# Nanobody design against a Bacteroidota VapC toxin

The target was a type II toxin-antitoxin system VapC family toxin from Bacteroidota.

Target sequence: MNKKYILDTCIMLHIVRDSDVWKCVDLEFKPFTDPNEAFLAFVSVGEVLSLAKQLRWKEKKIRRLEEAINKLTILEMTRETISHYVEIDFYSQGKSEDQPLPPGMTARNMSKNDLWIAATAVEVNAEIITTDKDFSHLDKVFCKVHYVDIKNLPK

Starting nanobody: QVQLQESGGGLVQAGGSLRLSCAASGSTSGIYGMGWYRQAPGKEREFVATIIINGNTDYADSVKGRFTISRDNAKNTVYLQMNSLKPEDTAVYYCAVELDPDDDDVGGYIYWGQGTQVTVSS

The two are predicted to dock like this:
């Protein structure tokens, strides 16, 4: 059985940096190894390219980004994606009586890009690989979420 | 080489507020992220909050809802607004900055400030 993974924007930055975080993710999940499928939400493409420009990435990093994108399936938004977005946001803000937040979790206002990433993951039945704790309340409710601890800035 | 200058620490009564600032100067191109850590006497330095280049923030559970991190990109300055302060927030607060590495490097470089004391009295 193949696994479907959607990578968040920060995981893409770690791929380009060839960081230890990426090496751990690659070892554990093998997102680019058959029969697994790796996805990137369309909003993440825009976000990554904007960050590449802001960070003034040069040819080597741009080439690494292009190589990573070539291994990914880019997922565009559809009307179905909107439906998932609405349900996830309603749940995340603690407003759903049918799906209350798990005990000990608090309501949150997810960023718009994170909502689209999550909605895309639900639409295609992909598991989220992320460095962002703001997805944690979705785990085992809407989809599987793999939180990768980036060790916050070192001591 | 990056230099970090923290300010805004001090003594405050429980329930009070403080705002910390940290300005980065020097070789600041490619700042990937900025953040705050704290260290109480006899304890290890612990994560408080970060903000990265795309604006995403992260907070330690113990401060979520009370502290807000923000930045002014034009000034390469990060702020920590600390509200509803508790005695357990007493610590030296350190600013940290991560630079995105050059093409030939792997991993980022982390720079630390000298710290600013925050003391919250009962």

All structures and binding outcomes described here were computational predictions rather than measurements.

## CDR3 and the CDR1 tyrosine

For this binder, D to Y at position 103 with I to F at position 110 was predicted to hinder binding severely. In CDR3, D103 had rested against target K58 and K60 and hydrogen bonded to the K60 backbone, while I110 had touched target P154. The mutant could not be placed reliably. Removing an acid from beside two lysines may have been costly, but either mutation could have been responsible.

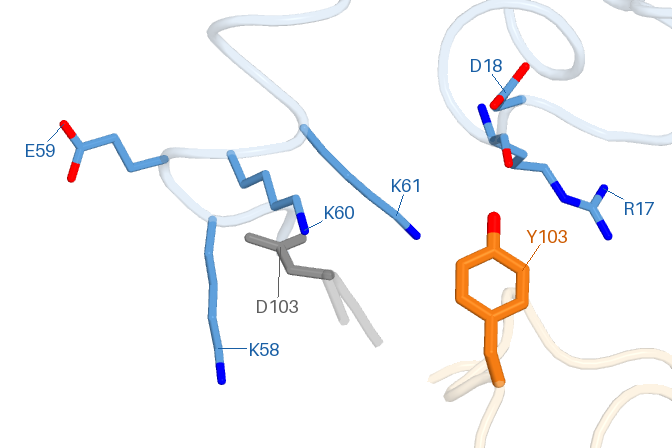
D to Y at position 103, laid onto the earlier pose, with the old side chain gray, the new one orange and target residues, including K58, K60 and K61, blue. These views use one predicted model apiece and draw its polar contacts as dashes; a bond that most other predictions lack is treated as absent in the text.

Y to N at position 32 appeared to impair modelled binding greatly. This CDR1 tyrosine had lain against target L13, and without it no convincing complex emerged. A small polar amide was probably a poor substitute for an aromatic ring over a leucine.

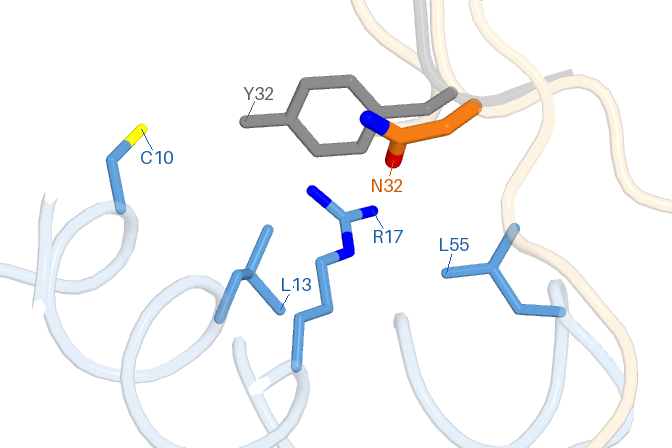
Y to N at position 32, with target C10, L13, R17 and L55.

With G to S at position 35 and D to N at position 100 in place, predicted binding fell. Position 35, in CDR1, made no lasting target contact either way. In CDR3, D100 had formed salt bridges with target R17 and K61, touched L55 and hydrogen bonded to W57. Asparagine merely leaned on R17 and hydrogen bonded to K61, and binder P101 and D103 lost some packing. The missing charge was the likelier cause, though it was not tested alone.

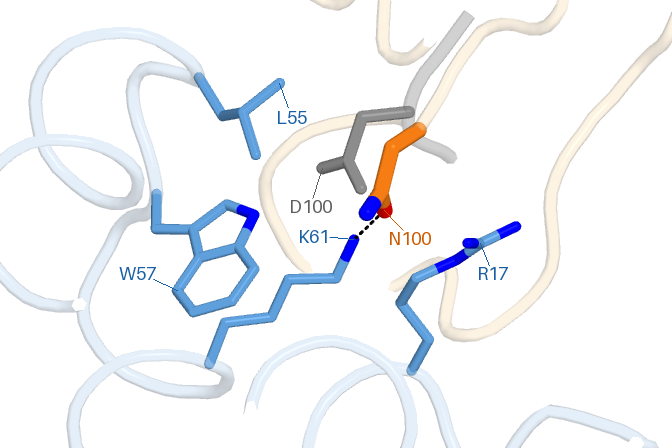
D to N at position 100, with target R17, L55, W57 and K61.

The predicted affinity conferred by E to Q at position 98 roughly equalled that of the current lead, still the starting design, and the mutation was not kept. This CDR3 residue gave up its salt bridge with target R17 and settled against target L153 and P154. Either the bridge contributed little or the new packing made up for it.

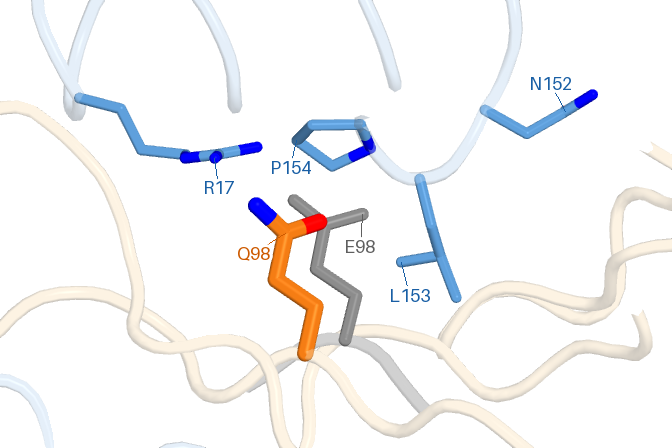
E to Q at position 98, with target R17, N152, L153 and P154.

For this binder, Y to A at position 32 was predicted to be a major hindrance to binding. Alanine removed the ring that had covered target L13, and the nanobody's placement became uncertain. Since a small nonpolar residue did as poorly as asparagine, the position seemed to need the tyrosine's broad surface.

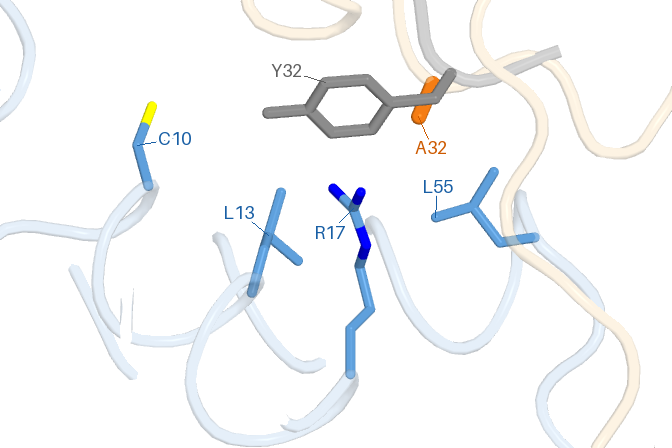
Y to A at position 32, with target C10, L13, R17 and L55.

## The edges of CDR2 and CDR1

D to E at position 58 appeared to have essentially no effect on computed binding, and was left behind. In CDR2, D58 had only grazed target K133. The longer glutamate formed a salt bridge with it and a hydrogen bond to target Y147, while binder D103 lost its packing against target K58. That loss may have offset the gains, and exposed salt bridges often yield little because water competes for both partners.

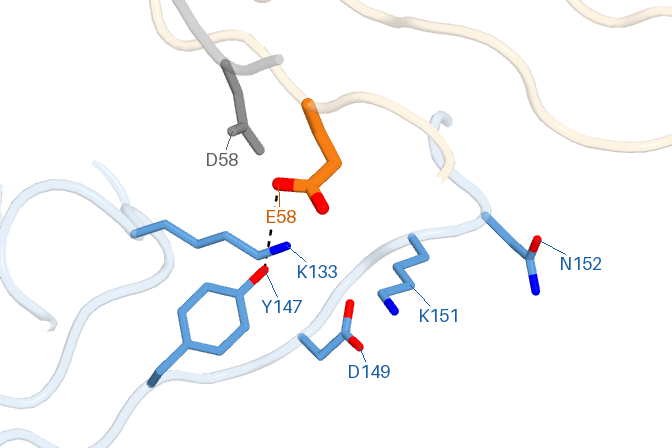
D to E at position 58, with target K133, Y147, D149 and K151.

With G to N at position 30 and E to A at position 98 in place, predicted binding fell sharply. G30, in CDR1, had only brushed target L55, whereas E98 had paired with target R17. No dependable pose remained. Glutamine had already shown that the salt bridge could be spared, so the cause may have been alanine's small size, the loss of glycine's backbone freedom, or both.

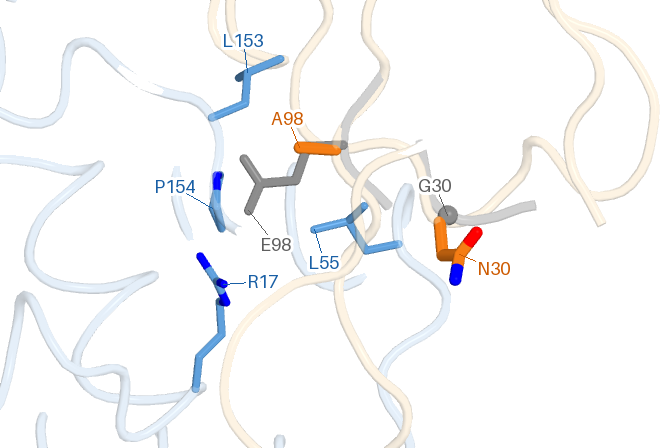
E to A at position 98 and G to N at position 30, with target R17, L55, L153 and P154.

The computed affinity conferred by I to R at position 31 with Y to D at position 32 trailed that of the current lead by a wide margin. I31 had lain at the fringe of target L55, and Y32 against target L13. The mutant put charges beside both leucines and had no well-defined binding mode. Given the earlier results at position 32, losing the tyrosine could have been enough.

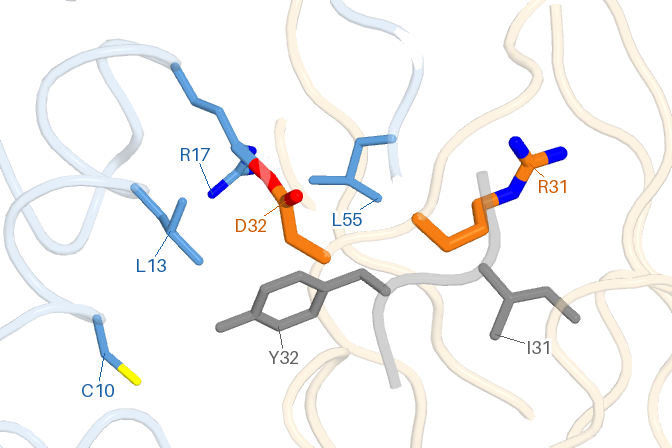
Y to D at position 32 and I to R at position 31, with target C10, L13, R17 and L55.

## Around target R17 and K61

For this binder, D to Y at position 100 was expected to hinder binding badly. The aspartate had bridged target R17 and K61, and the mutant gave no trustworthy complex. A neutral ring could not replace those salt bridges, and its bulk may explain why it fared worse than the mutant carrying asparagine.

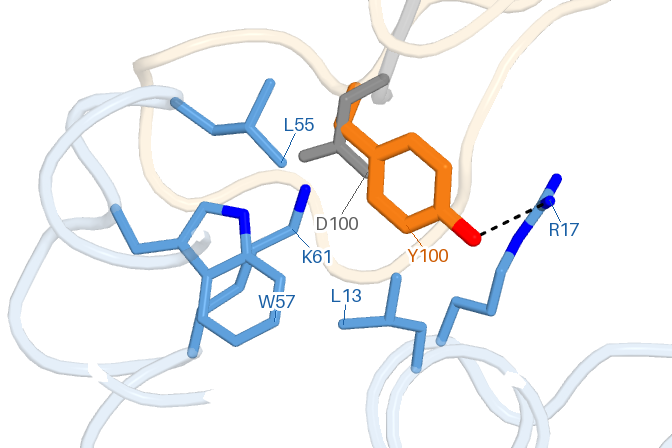
D to Y at position 100, with target R17, L55, W57 and K61.

E to Y at position 98 appeared to impair predicted binding drastically. The acid that had paired with target R17 was gone, and the nanobody could not be positioned with confidence. Because neutral glutamine had been tolerated, the ring's size or rigidity was a more plausible problem than the lost charge.

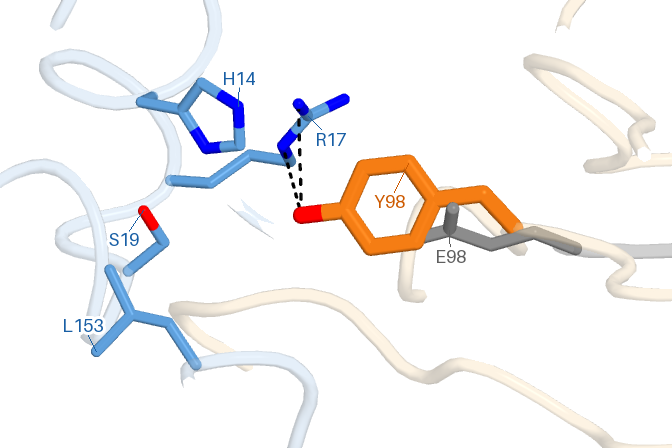
E to Y at position 98, with target H14, R17, S19 and L153.

With N to I at position 54 and P to V at position 101 in place, modelled binding stayed about level, and neither was carried forward. In CDR2, N54 had skimmed target C10, E47 and L51, and isoleucine made closer nonpolar contact with C10 and L51. In CDR3, valine kept the backbone hydrogen bond to target K61 but lost proline's contact with target R17. The two effects may have cancelled, or both may have been small.

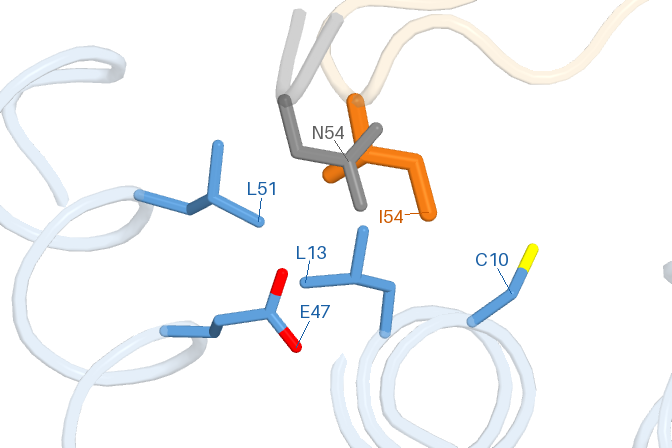
N to I at position 54, with target C10, L13, E47 and L51.

The predicted affinity conferred by D to E at position 100 exceeded that of the current lead. Glutamate preserved the salt bridges to target R17 and K61, the contact with L55 and the hydrogen bond to W57, and now also packed against that tryptophan. Its extra methylene apparently improved the fit without sacrificing charge. Elsewhere, binder Y37 and T50 gained contacts with target P154 and L153, respectively, and target K60 traded its salt bridge with binder D104 for a hydrogen bond to the D103 backbone. This mutant became the current lead.

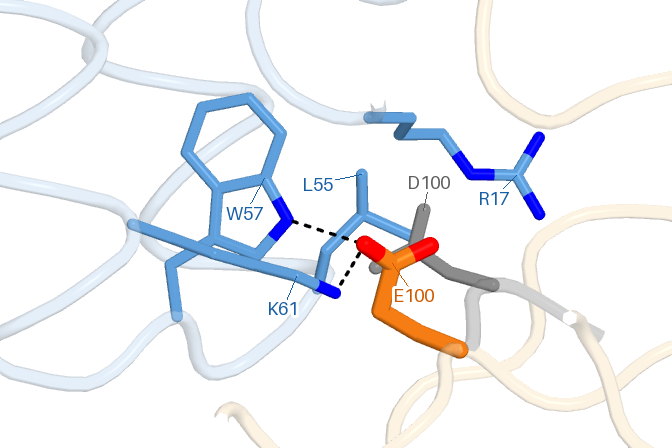
D to E at position 100, with target R17, L55, W57 and K61.

## CDR2 beside target L51

For this binder, now carrying E100, M to L at position 34 with N to W at position 54 was predicted to hinder binding strongly. M34, in CDR1, had scarcely reached target L153, while N54 now rested on target L51. The mutant had no credible pose. Tryptophan may have been too large, or leucine may have disturbed the packing beneath CDR1, but the contacts could not settle which.

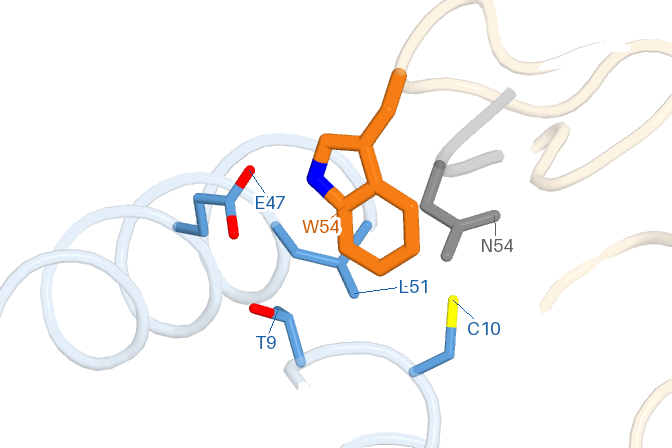
N to W at position 54, with target T9, C10, E47 and L51.

N to K at position 54 with L to R at position 99 appeared to improve modelled binding greatly. Where asparagine had rested on target L51, lysine stretched along T9, C10 and L51 and formed a salt bridge with target D114. That suited its chemistry: a long hydrocarbon stem ending in a positive charge, which neither isoleucine nor tryptophan could offer.

Position 99, in CDR3, made no persistent target contact before or after, yet the loop's contacts changed. Binder D102 and D104 engaged target K58, while P101 and D103 lost backbone hydrogen bonds and D103 lost its packing on that lysine. K54 offered the more direct explanation, but R99 might have helped by reshaping the loop. Both joined E100 in the current lead.

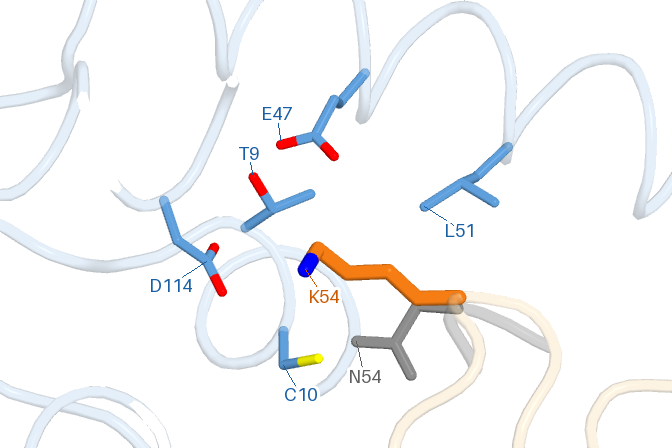
N to K at position 54, with target T9, C10, E47, L51 and D114.

## CDR3 along target K58 to K61

With E to L at position 98 and D to P at position 105 in place, predicted binding fell steeply. E98 had paired with target R17, and D105 had made a salt bridge with target K60 and a backbone hydrogen bond to K61. No reliable arrangement was found for the mutant. Proline removed a charge and a backbone NH and may have distorted the loop, though leucine could also have contributed.

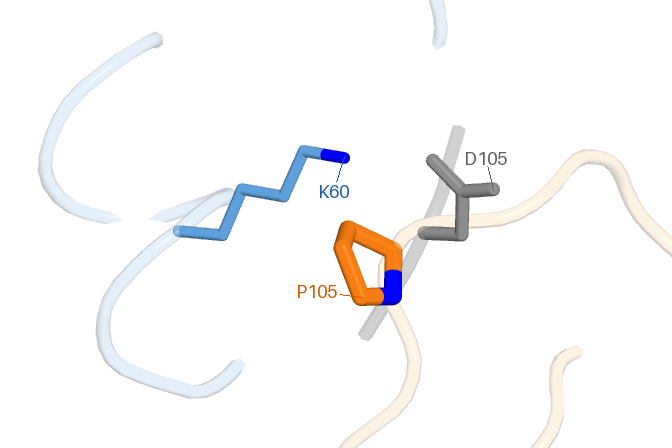
D to P at position 105, laid onto the earlier pose, with target K60.

The computed affinity conferred by D to N at position 102 trailed far behind that of the current lead. D102 had hydrogen bonded through its backbone to target K58, whereas asparagine only brushed target L55, R56 and W57 in a shifted pose. Binder P101 and D103 picked up contacts, but Y32 lost its packing against target R17 and L55, as did E100 against R17. A backbone bond did not readily explain such sensitivity to the side chain. The charge may have helped hold the loop in register beside the target's lysines.

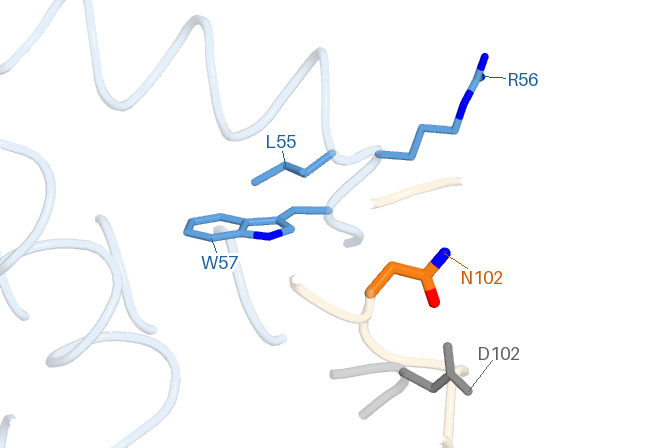
D to N at position 102, with the old binder laid onto the new pose and target L55, R56 and W57.

## The interface as a whole

The best design carried N to K at position 54, L to R at position 99 and D to E at position 100. It was predicted to bind far better than the starting nanobody, with a confidently modelled interface.

Final sequence: QVQLQESGGGLVQAGGSLRLSCAASGSTSGIYGMGWYRQAPGKEREFVATIIIKGNTDYADSVKGRFTISRDNAKNTVYLQMNSLKPEDTAVYYCAVEREPDDDDVGGYIYWGQGTQVTVSS

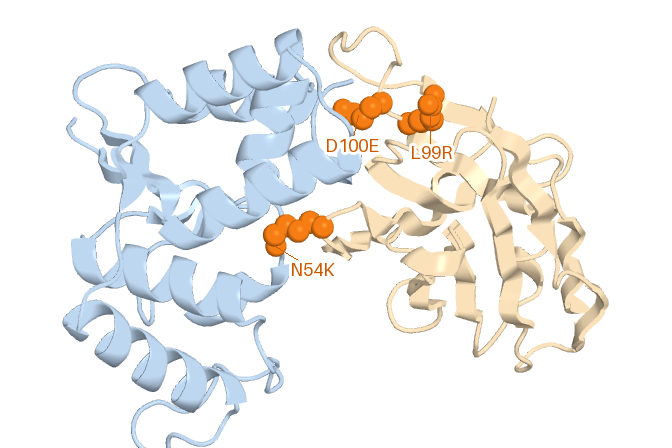
The whole final complex, with the target pale blue, the binder pale orange and the side chains that differ from the start as orange spheres.

The predictions favored an acidic CDR3 against the target's basic R17, K58, K60 and K61. Binder position 100 did best as glutamate, which bridged R17 and K61 while packing against target L55 and W57. Position 102 preferred aspartate to its amide, and D104 and D105 lined the lysine-rich stretch, although neither was tested alone. Position 98 accepted glutamate or glutamine, suggesting that shape mattered more there than charge.

On the target's nonpolar patch, the favored design kept a broad aromatic ring at binder position 32, over L13, and an isoleucine at 53, never varied, against L51 and L55. Beside these, a long, positively charged side chain at 54 reached target D114, with its benefit seen only alongside binder R99.

The predictions argued against shrinking binder Y32, neutralizing position 100 or 102, or putting tyrosine at 98 or 100. Tryptophan at 54, tyrosine at 103 and proline at 105 also looked best avoided, though each was seen only in a double mutant.